# Designing a minibinder against a transglycosylase SLT domain protein

The target is a transglycosylase SLT domain-containing protein from Alphaproteobacteria.

Target sequence: MPGPVAITAAQIIAACSVNTHADTVRAIISVESSGNPLAIGVNGPLRLRAARDPADAAQLARYAISMGYSVDMGLMQVNSRNLAKLGLTPETVFDPCNNIRAGTTILSDNYIRARVIHGDGQNALQASLSAYNTGSMTRGFRNGYVRRYYGGAPIAEARLPADSGNPAGPPPQIVIVDDPYQSGSSVFTRKESANVRVAAVAP

Starting binder: MRSGISPFIERSREQFEELVAVADSLLENAPPSMAESLFSSVESKVAQFLRSDDPRLRRLARRYLRRIRRMRRRFRRRRR

In silico complex, binder last:
Amino acid sequence: MPGPVAITAAQIIAACSVNTHADTVRAIISVESSGNPLAIGVNGPLRLRAARDPADAAQLARYAISMGYSVDMGLMQVNSRNLAKLGLTPETVFDPCNNIRAGTTILSDNYIRARVIHGDGQNALQASLSAYNTGSMTRGFRNGYVRRYYGGAPIAEARLPADSGNPAGPPPQIVIVDDPYQSGSSVFTRKESANVRVAAVAP
Amino acid sequence: MRSGISPFIERSREQFEELVAVADSLLENAPPSMAESLFSSVESKVAQFLRSDDPRLRRLARRYLRRIRRMRRRFRRRRR
Repeated sequence: MPGPVAITAAQIIAACSVNTHADTVRAIISVESSGNPLAIGVNGPLRLRAARDPADAAQLARYAISMGYSVDMGLMQVNSRNLAKLGLTPETVFDPCNNIRAGTTILSDNYIRARVIHGDGQNALQASLSAYNTGSMTRGFRNGYVRRYYGGAPIAEARLPADSGNPAGPPPQIVIVDDPYQSGSSVFTRKESANVRVAAVAP
Repeated sequence: MRSGISPFIERSREQFEELVAVADSLLENAPPSMAESLFSSVESKVAQFLRSDDPRLRRLARRYLRRIRRMRRRFRRRRR
């Protein structure tokens, strides 16, 4: 008899995302952390060893912050400067649910601004992804960040993604997870099919 | 298949069923540290639709929210 079913990455994404389609959340997790819930990126020359657990990750993040750096944390690489407004700390941001909620809150806020300019749809989503990376609705196209979601083809600013060409390879499949801090990158990015899609606020 | 149900309502029903599946898994399998956070997230997502302009969606949300809250109460009773 199999043991109790662990809560899956797909279930965490569904429960904790804010106004963002699961395919988009998976894509951002893949681009930002490769599915590592303990990922830490320091915005500066400081190098950190890999975190072993969430408490260790919080200590490493606090160390880098104390040295004067901003730090990107967890599955969606939430920046340390956003923690206070999101009601989070380094000790709480590495939790997969808190991280996904935080990252999708930031993206959703970006999308609300972007749709004023571009209308609902892919143009607004791409601008919001650009702002997720850079704070700018345009620089994420120039630095190649937005292109990572669309198979590497150049994307003209403020245009819909090309329907030509194959999108990224097969989507990751849903995997049942016993430990949400398992460092297998594919655990949070797998699904049976994928395209980056708009999951904006319903009309 | 229900005739006349908008695709928008059907997408919302599908989302609510996913959230019920999360609540059901939490009832059976939740690590204690995640269970309350995840139940709160699930309830909050459904409760947002109580403010919808569409009365059909508000009614659907109320039905699913009662179901999820019942599951959460069962979870709390099993724990001590």

Every structure and binding effect here, however plausible, is computed rather than measured.

## Helices 1 and 2 at the target's surface

In round 1, L19F+L26K+L38E in the binder is expected to lower affinity for the target. The three leucines rest against target A15, I7 and C97 respectively, and the variant has no reliable docked position. Putting two charges and a larger ring on nonpolar contacts is probably costly, though the effects can't be separated.

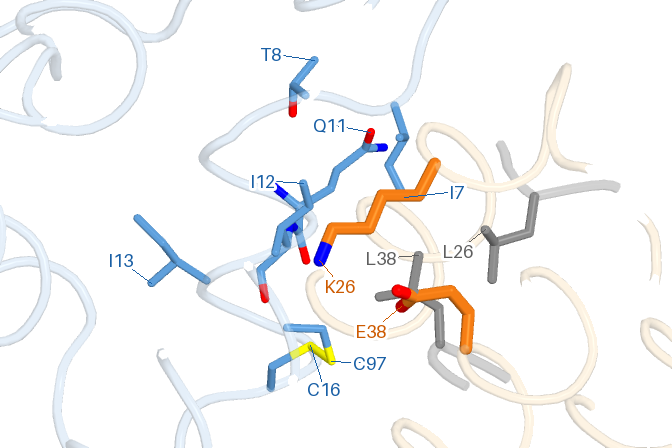
L38E and L26K laid onto the earlier pose near target I7 and C97, with old side chains gray, new ones orange and target residues blue. Only one of the repeated predictions is pictured each time, with dashes for its possible hydrogen bonds; the text follows the consensus of the predictions, so the two can differ.

Scoring of round 2's L38I+F49Y places it above the running best, so both mutations carry forward. I38 keeps the nonpolar contact with target C97, while position 49 has no stable contact before or after. As the binder resettles, its S37 meets target C97 and its S41 hydrogen-bonds to the target's A15 backbone. Either mutation could be responsible.

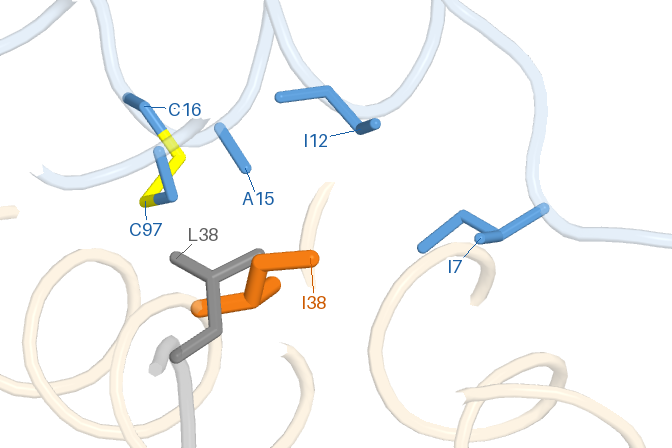
L38I beside target I7, I12 and C97.

For round 3, our model estimates that V42Y greatly diminishes binding. The helix 2 valine only grazes target A15, and with tyrosine there the complex can't be placed with confidence. A large ring probably lacks room.

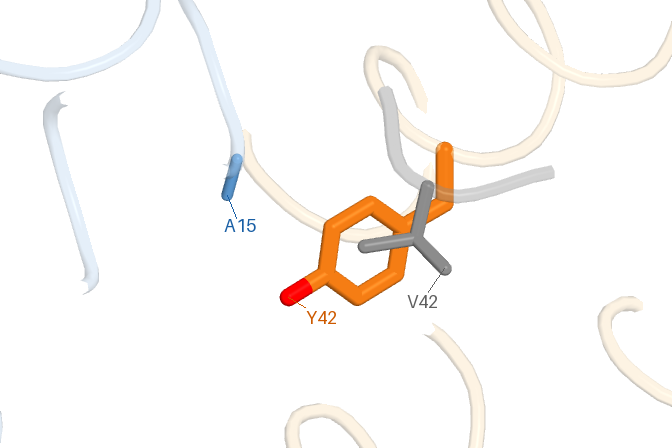
V42Y beside target A15.

On round 4's prediction, V22L+S25K would make binding much weaker. Both helix 1 positions face target Q11, V22 through packing and S25 through a hydrogen bond, and no dependable pose survives. Two longer side chains may crowd this close approach.

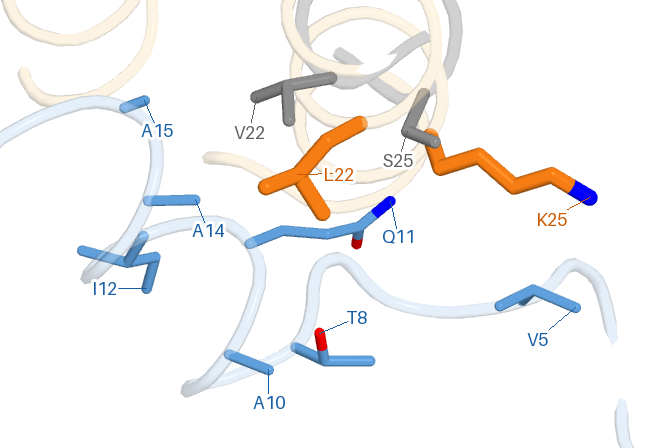
V22L and S25K laid onto the earlier pose near target Q11, A14 and A15.

## Helix 3 and the middle of helix 2

In round 5, the model suggests that R78L leaves affinity higher than before, and it joins the running best. Neither side chain at this helix 3 position holds a contact with the target. The pose moves and binder N29 loses target P4, but the contacts don't explain the gain.

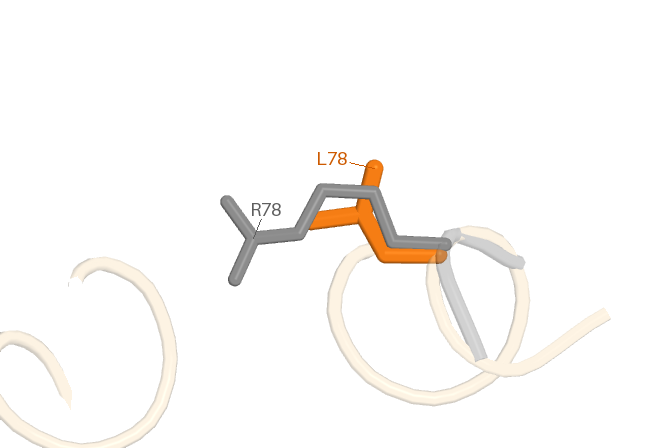
R78L, with the old binder laid onto the new pose and no target residue close enough to draw.

Round 6's S41A is expected to leave affinity roughly intact, and is not kept. Alanine still lies against target C16 but can't make serine's hydrogen bond to the target's A15 backbone. Binder K45 picks up a bond to that backbone, perhaps compensating, while binder V22 slips off target A15.

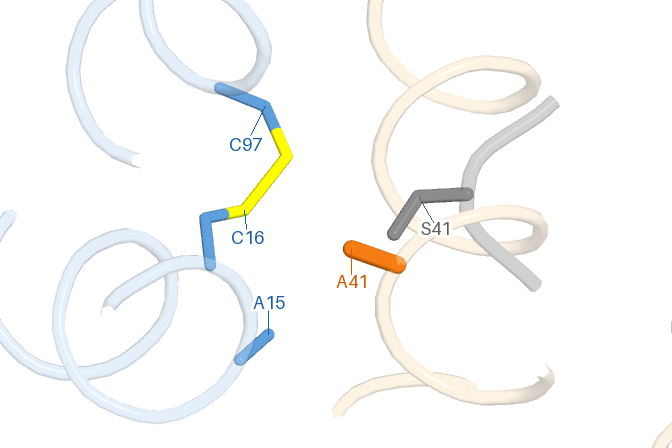
S41A beside target A15 and C16.

Scoring puts round 7's F8R+S41G below the running best. Position 8, in helix 1, has no lasting contact either way. G41 gives up both the hydrogen bond and the packing on target C16, only brushing target A15, and binder V22 again loses that alanine. Since A41 was tolerated, the lost packing or glycine's poor helix propensity may matter, though R8 could contribute.

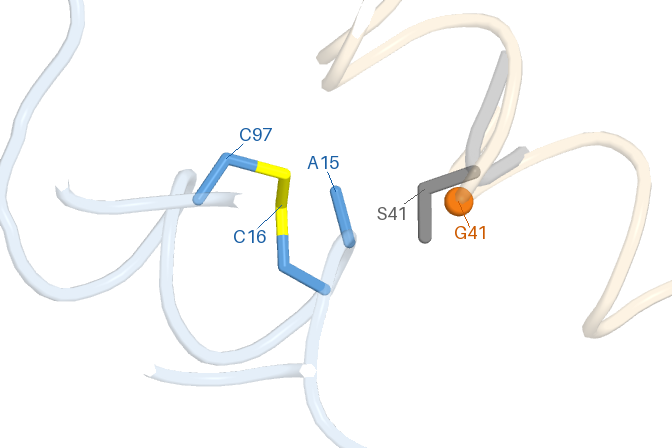
S41G beside target A15 and C16.

## Helix 1, the loop and their neighbors

Our model estimates that round 8's F8L+S12V+A23P sharply reduces binding. None of these helix 1 positions holds the target steadily in the running best, yet the variant finds no convincing pose. Proline is the likeliest cause: it lacks the backbone NH that a helix needs, and would sit beside the binder's contact residue V22.

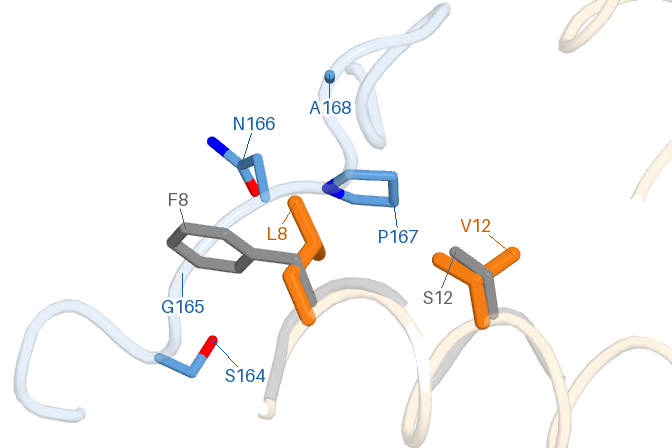
F8L and S12V laid onto the earlier pose near target S164 to A168.

On the prediction for round 9, S25T+N29A would make binding stronger, and both are adopted. By now S25 only skims target Q11, whereas T25 hydrogen-bonds to it and packs against both it and target I7. Threonine adds a methyl while keeping the hydroxyl, which seems to suit this mixed polar and nonpolar spot. In the loop, A29 retains asparagine's contact with target V5. Neither mutation is tested alone.

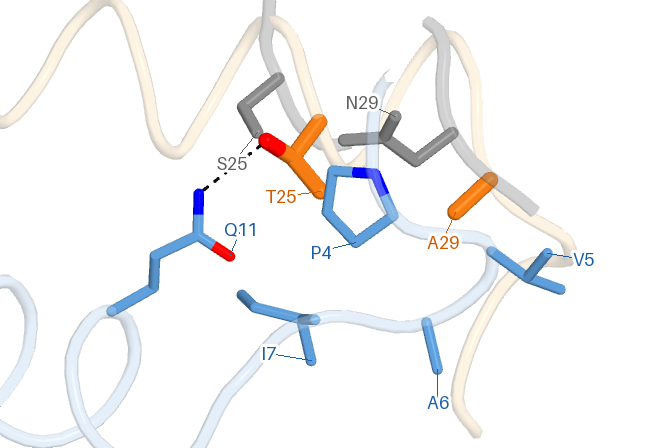
S25T and N29A beside target V5, I7 and Q11.

The model suggests that P32S+S41A+V42A, in round 10, raises affinity, and all three carry forward. Loop position 32 stays clear of the target. A41 keeps target C16 but loses the backbone hydrogen bond, and A42 has less contact with target A15 than valine had. Meanwhile, binder E18 reaches target A14 and binder E28 reaches target V5. Smaller side chains on helix 2 may let helix 1 settle closer. S41A alone looked neutral, so the gain probably needs at least one of its partners.

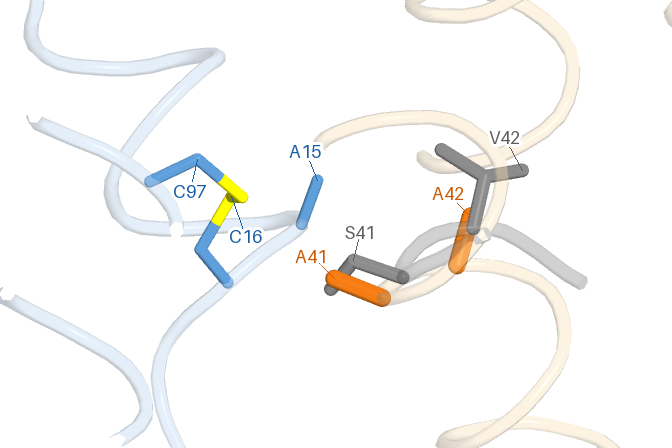
S41A and V42A beside target A15 and C16.

In round 11, F8T+L26Y is expected to lower affinity substantially. F8 has no steady contact to lose, but L26 sits against target I7, and the variant's placement becomes uncertain. Tyrosine may be too bulky there, although T8 can't be cleared.

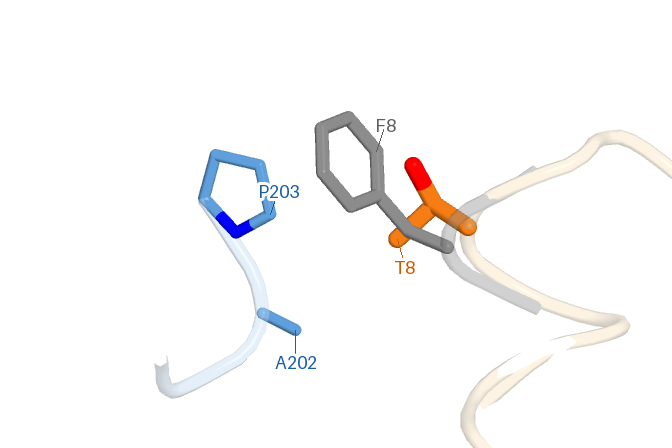
F8T laid onto the earlier pose near target A202 and P203.

Scoring of round 12's A29N+A42V, which restores two starting residues, places it below the running best. N29 packs against target V5 and hydrogen-bonds to its backbone, and V42 packs against target A15, where the alanines made only glancing contact. But the pose shifts and binder E28 loses target V5. Richer local contacts may come at the expense of the overall fit.

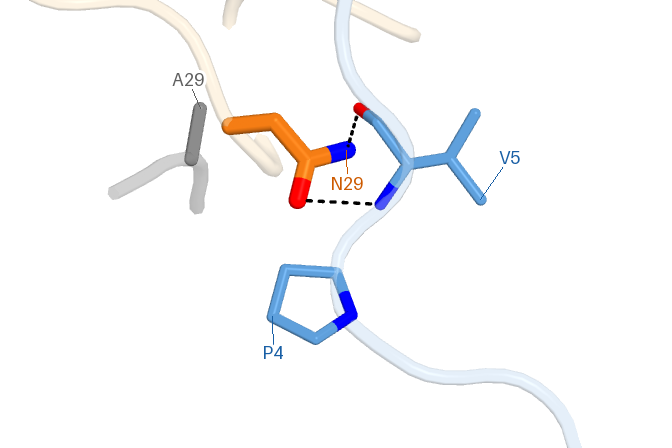
A29N beside target P4 and V5.

For round 13, our model estimates that L26V+R72Q+R74E cuts binding heavily. V26 still meets target I7, and the two helix 3 positions stay off the interface. Binder E28 loses target V5, as it did in round 12's milder decline, so the contacts don't account for the size of the drop. The shorter, branched valine or the loss of positive charge could play a part.

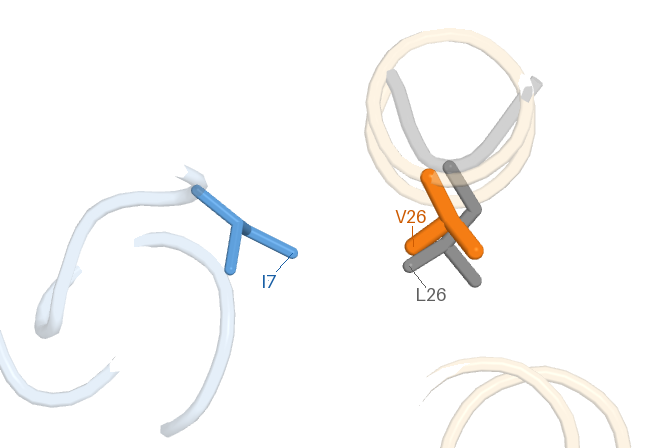
L26V beside target I7, with the old binder laid onto the new pose.

On round 14's prediction, F8L+L57V would make binding about the same, and the running best stands. L8 just grazes target P180, and position 57 in helix 3 makes no stable contact as either residue. Leucine's apparent tolerance at position 8 points to the other mutations in round 8.

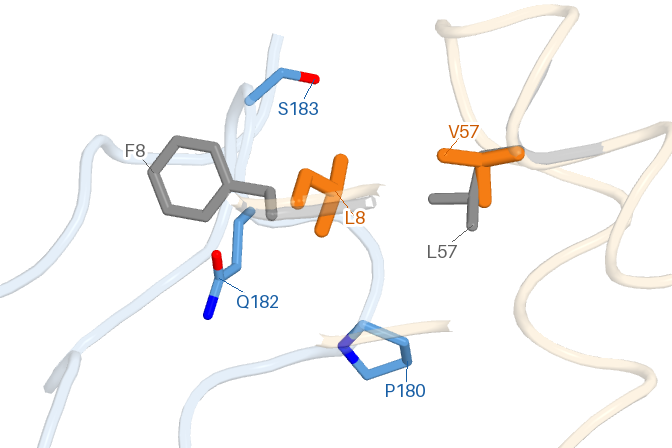
F8L and L57V, with the old binder laid onto the new pose and target P180, Q182 and S183 drawn.

## Along the face of helix 2

In round 15, the model suggests that L26T+K45T leaves affinity lower than before. T26 keeps little of leucine's contact with target I7. K45 lies across target A15 and hydrogen-bonds to the backbone of target A14 and S17, while the shorter T45 bonds to target R101 instead. Binder V22, A29 and A41 gain contacts with target A15, A6 and R101 respectively, and binder E28 loses target V5. The gains apparently don't replace the two longer side chains.

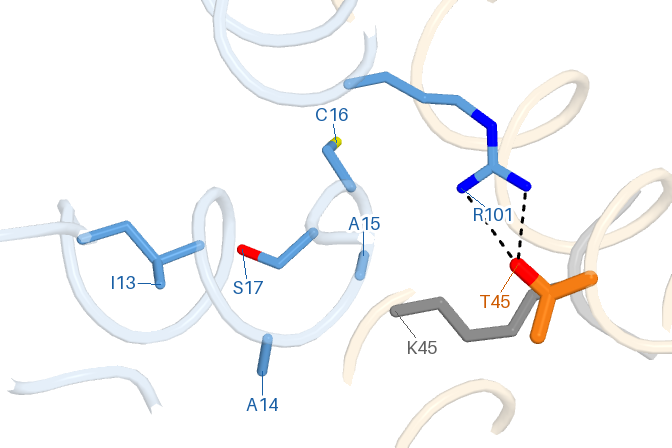
K45T near target A14, A15, S17 and R101.

Round 16's E18Q+M34T is expected to leave affinity about intact, and is not adopted. Q18 rests on target A14 as glutamate did, suggesting that this helix 1 contact needs no charge. At position 34 in helix 2, methionine's packing against target I12 and P96 gives way to a hydrogen bond from threonine to target D95.

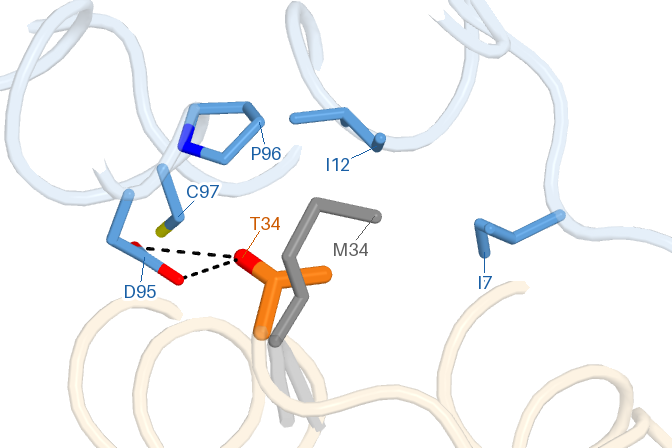
M34T beside target I12, D95 and P96.

Scoring places round 17's M34T+Q48G level with the running best, which stays. T34 makes the same trade for target D95, and G48 drops only a faint contact between helix 2 and target N19, which seems dispensable.

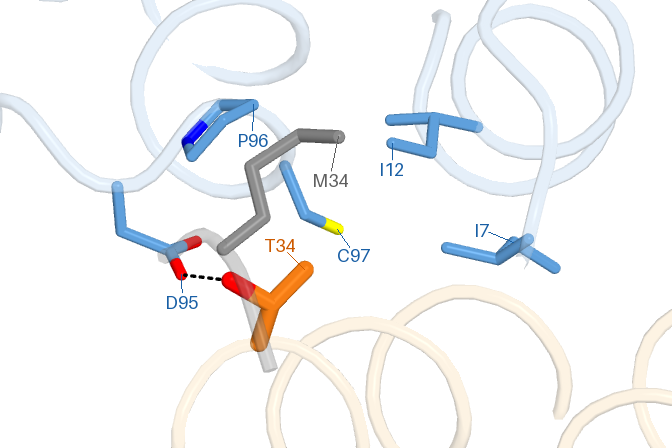
M34T near target I12, D95 and P96.

Our model estimates that round 18's A30G+M34T does little to binding, so it too is set aside. G30 loses the loop's light touch on target V5, and T34 again bonds to target D95. The same result with three different partners suggests that this hydrogen bond roughly offsets methionine's packing.

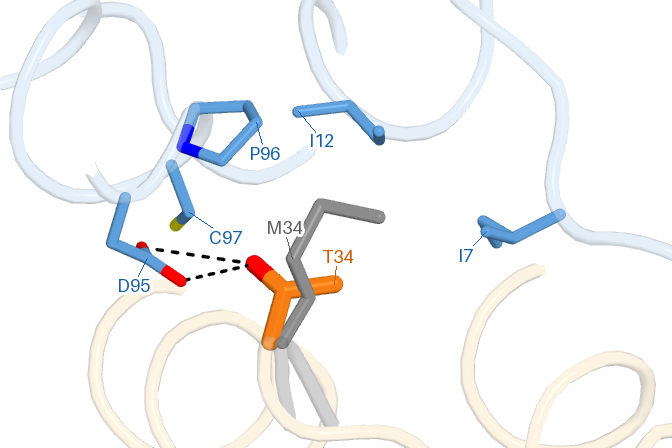
M34T with target I7, I12, D95 and P96.

## What this target wants from a binder

The best design comes from round 10 and carries S25T+N29A+P32S+L38I+S41A+V42A+F49Y+R78L. It has a confidently modelled interface and is predicted to bind far better than the start.

Final binder: MRSGISPFIERSREQFEELVAVADTLLEAAPSSMAESIFSAAESKVAQYLRSDDPRLRRLARRYLRRIRRMRRRFRRLRR

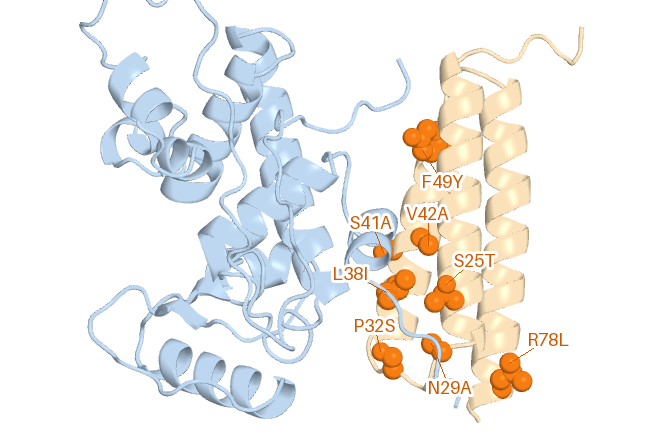
The final complex, with the target pale blue, the binder pale orange and side chains that differ from the start as orange spheres.

The predictions favor two helices covering a largely nonpolar patch, formed by the target's stretch from V5 to C16 together with its P96 and C97. On binder helix 1, they favor modest aliphatic side chains: L19 against target A15, V22 against target Q11 and L26 against target I7. Binder T25 adds both packing and a hydrogen bond at target Q11, while binder E18 and E28 rest on target A14 and V5.

On helix 2, they favor isoleucine at 38 against target I7 and C97, and a long lysine at 45 to reach the target's backbone at A14 and S17. Binder S37 hydrogen-bonds to target D95, and position 34 appears to accept either methionine or threonine. Alanine fits at 41 and 42, and at 29 in the loop. Most of these preferences are inferred from combined mutations.

The clearest thing to avoid is a large ring at binder position 42. The predictions also disfavor variants with charges at 26 and 38, longer side chains at 22 and 25, glycine at 41 or proline within helix 1, and every variant that replaces L26 fares worse. An extra hydrogen bond does not by itself improve predicted binding, so judge each mutation by how the whole binder sits.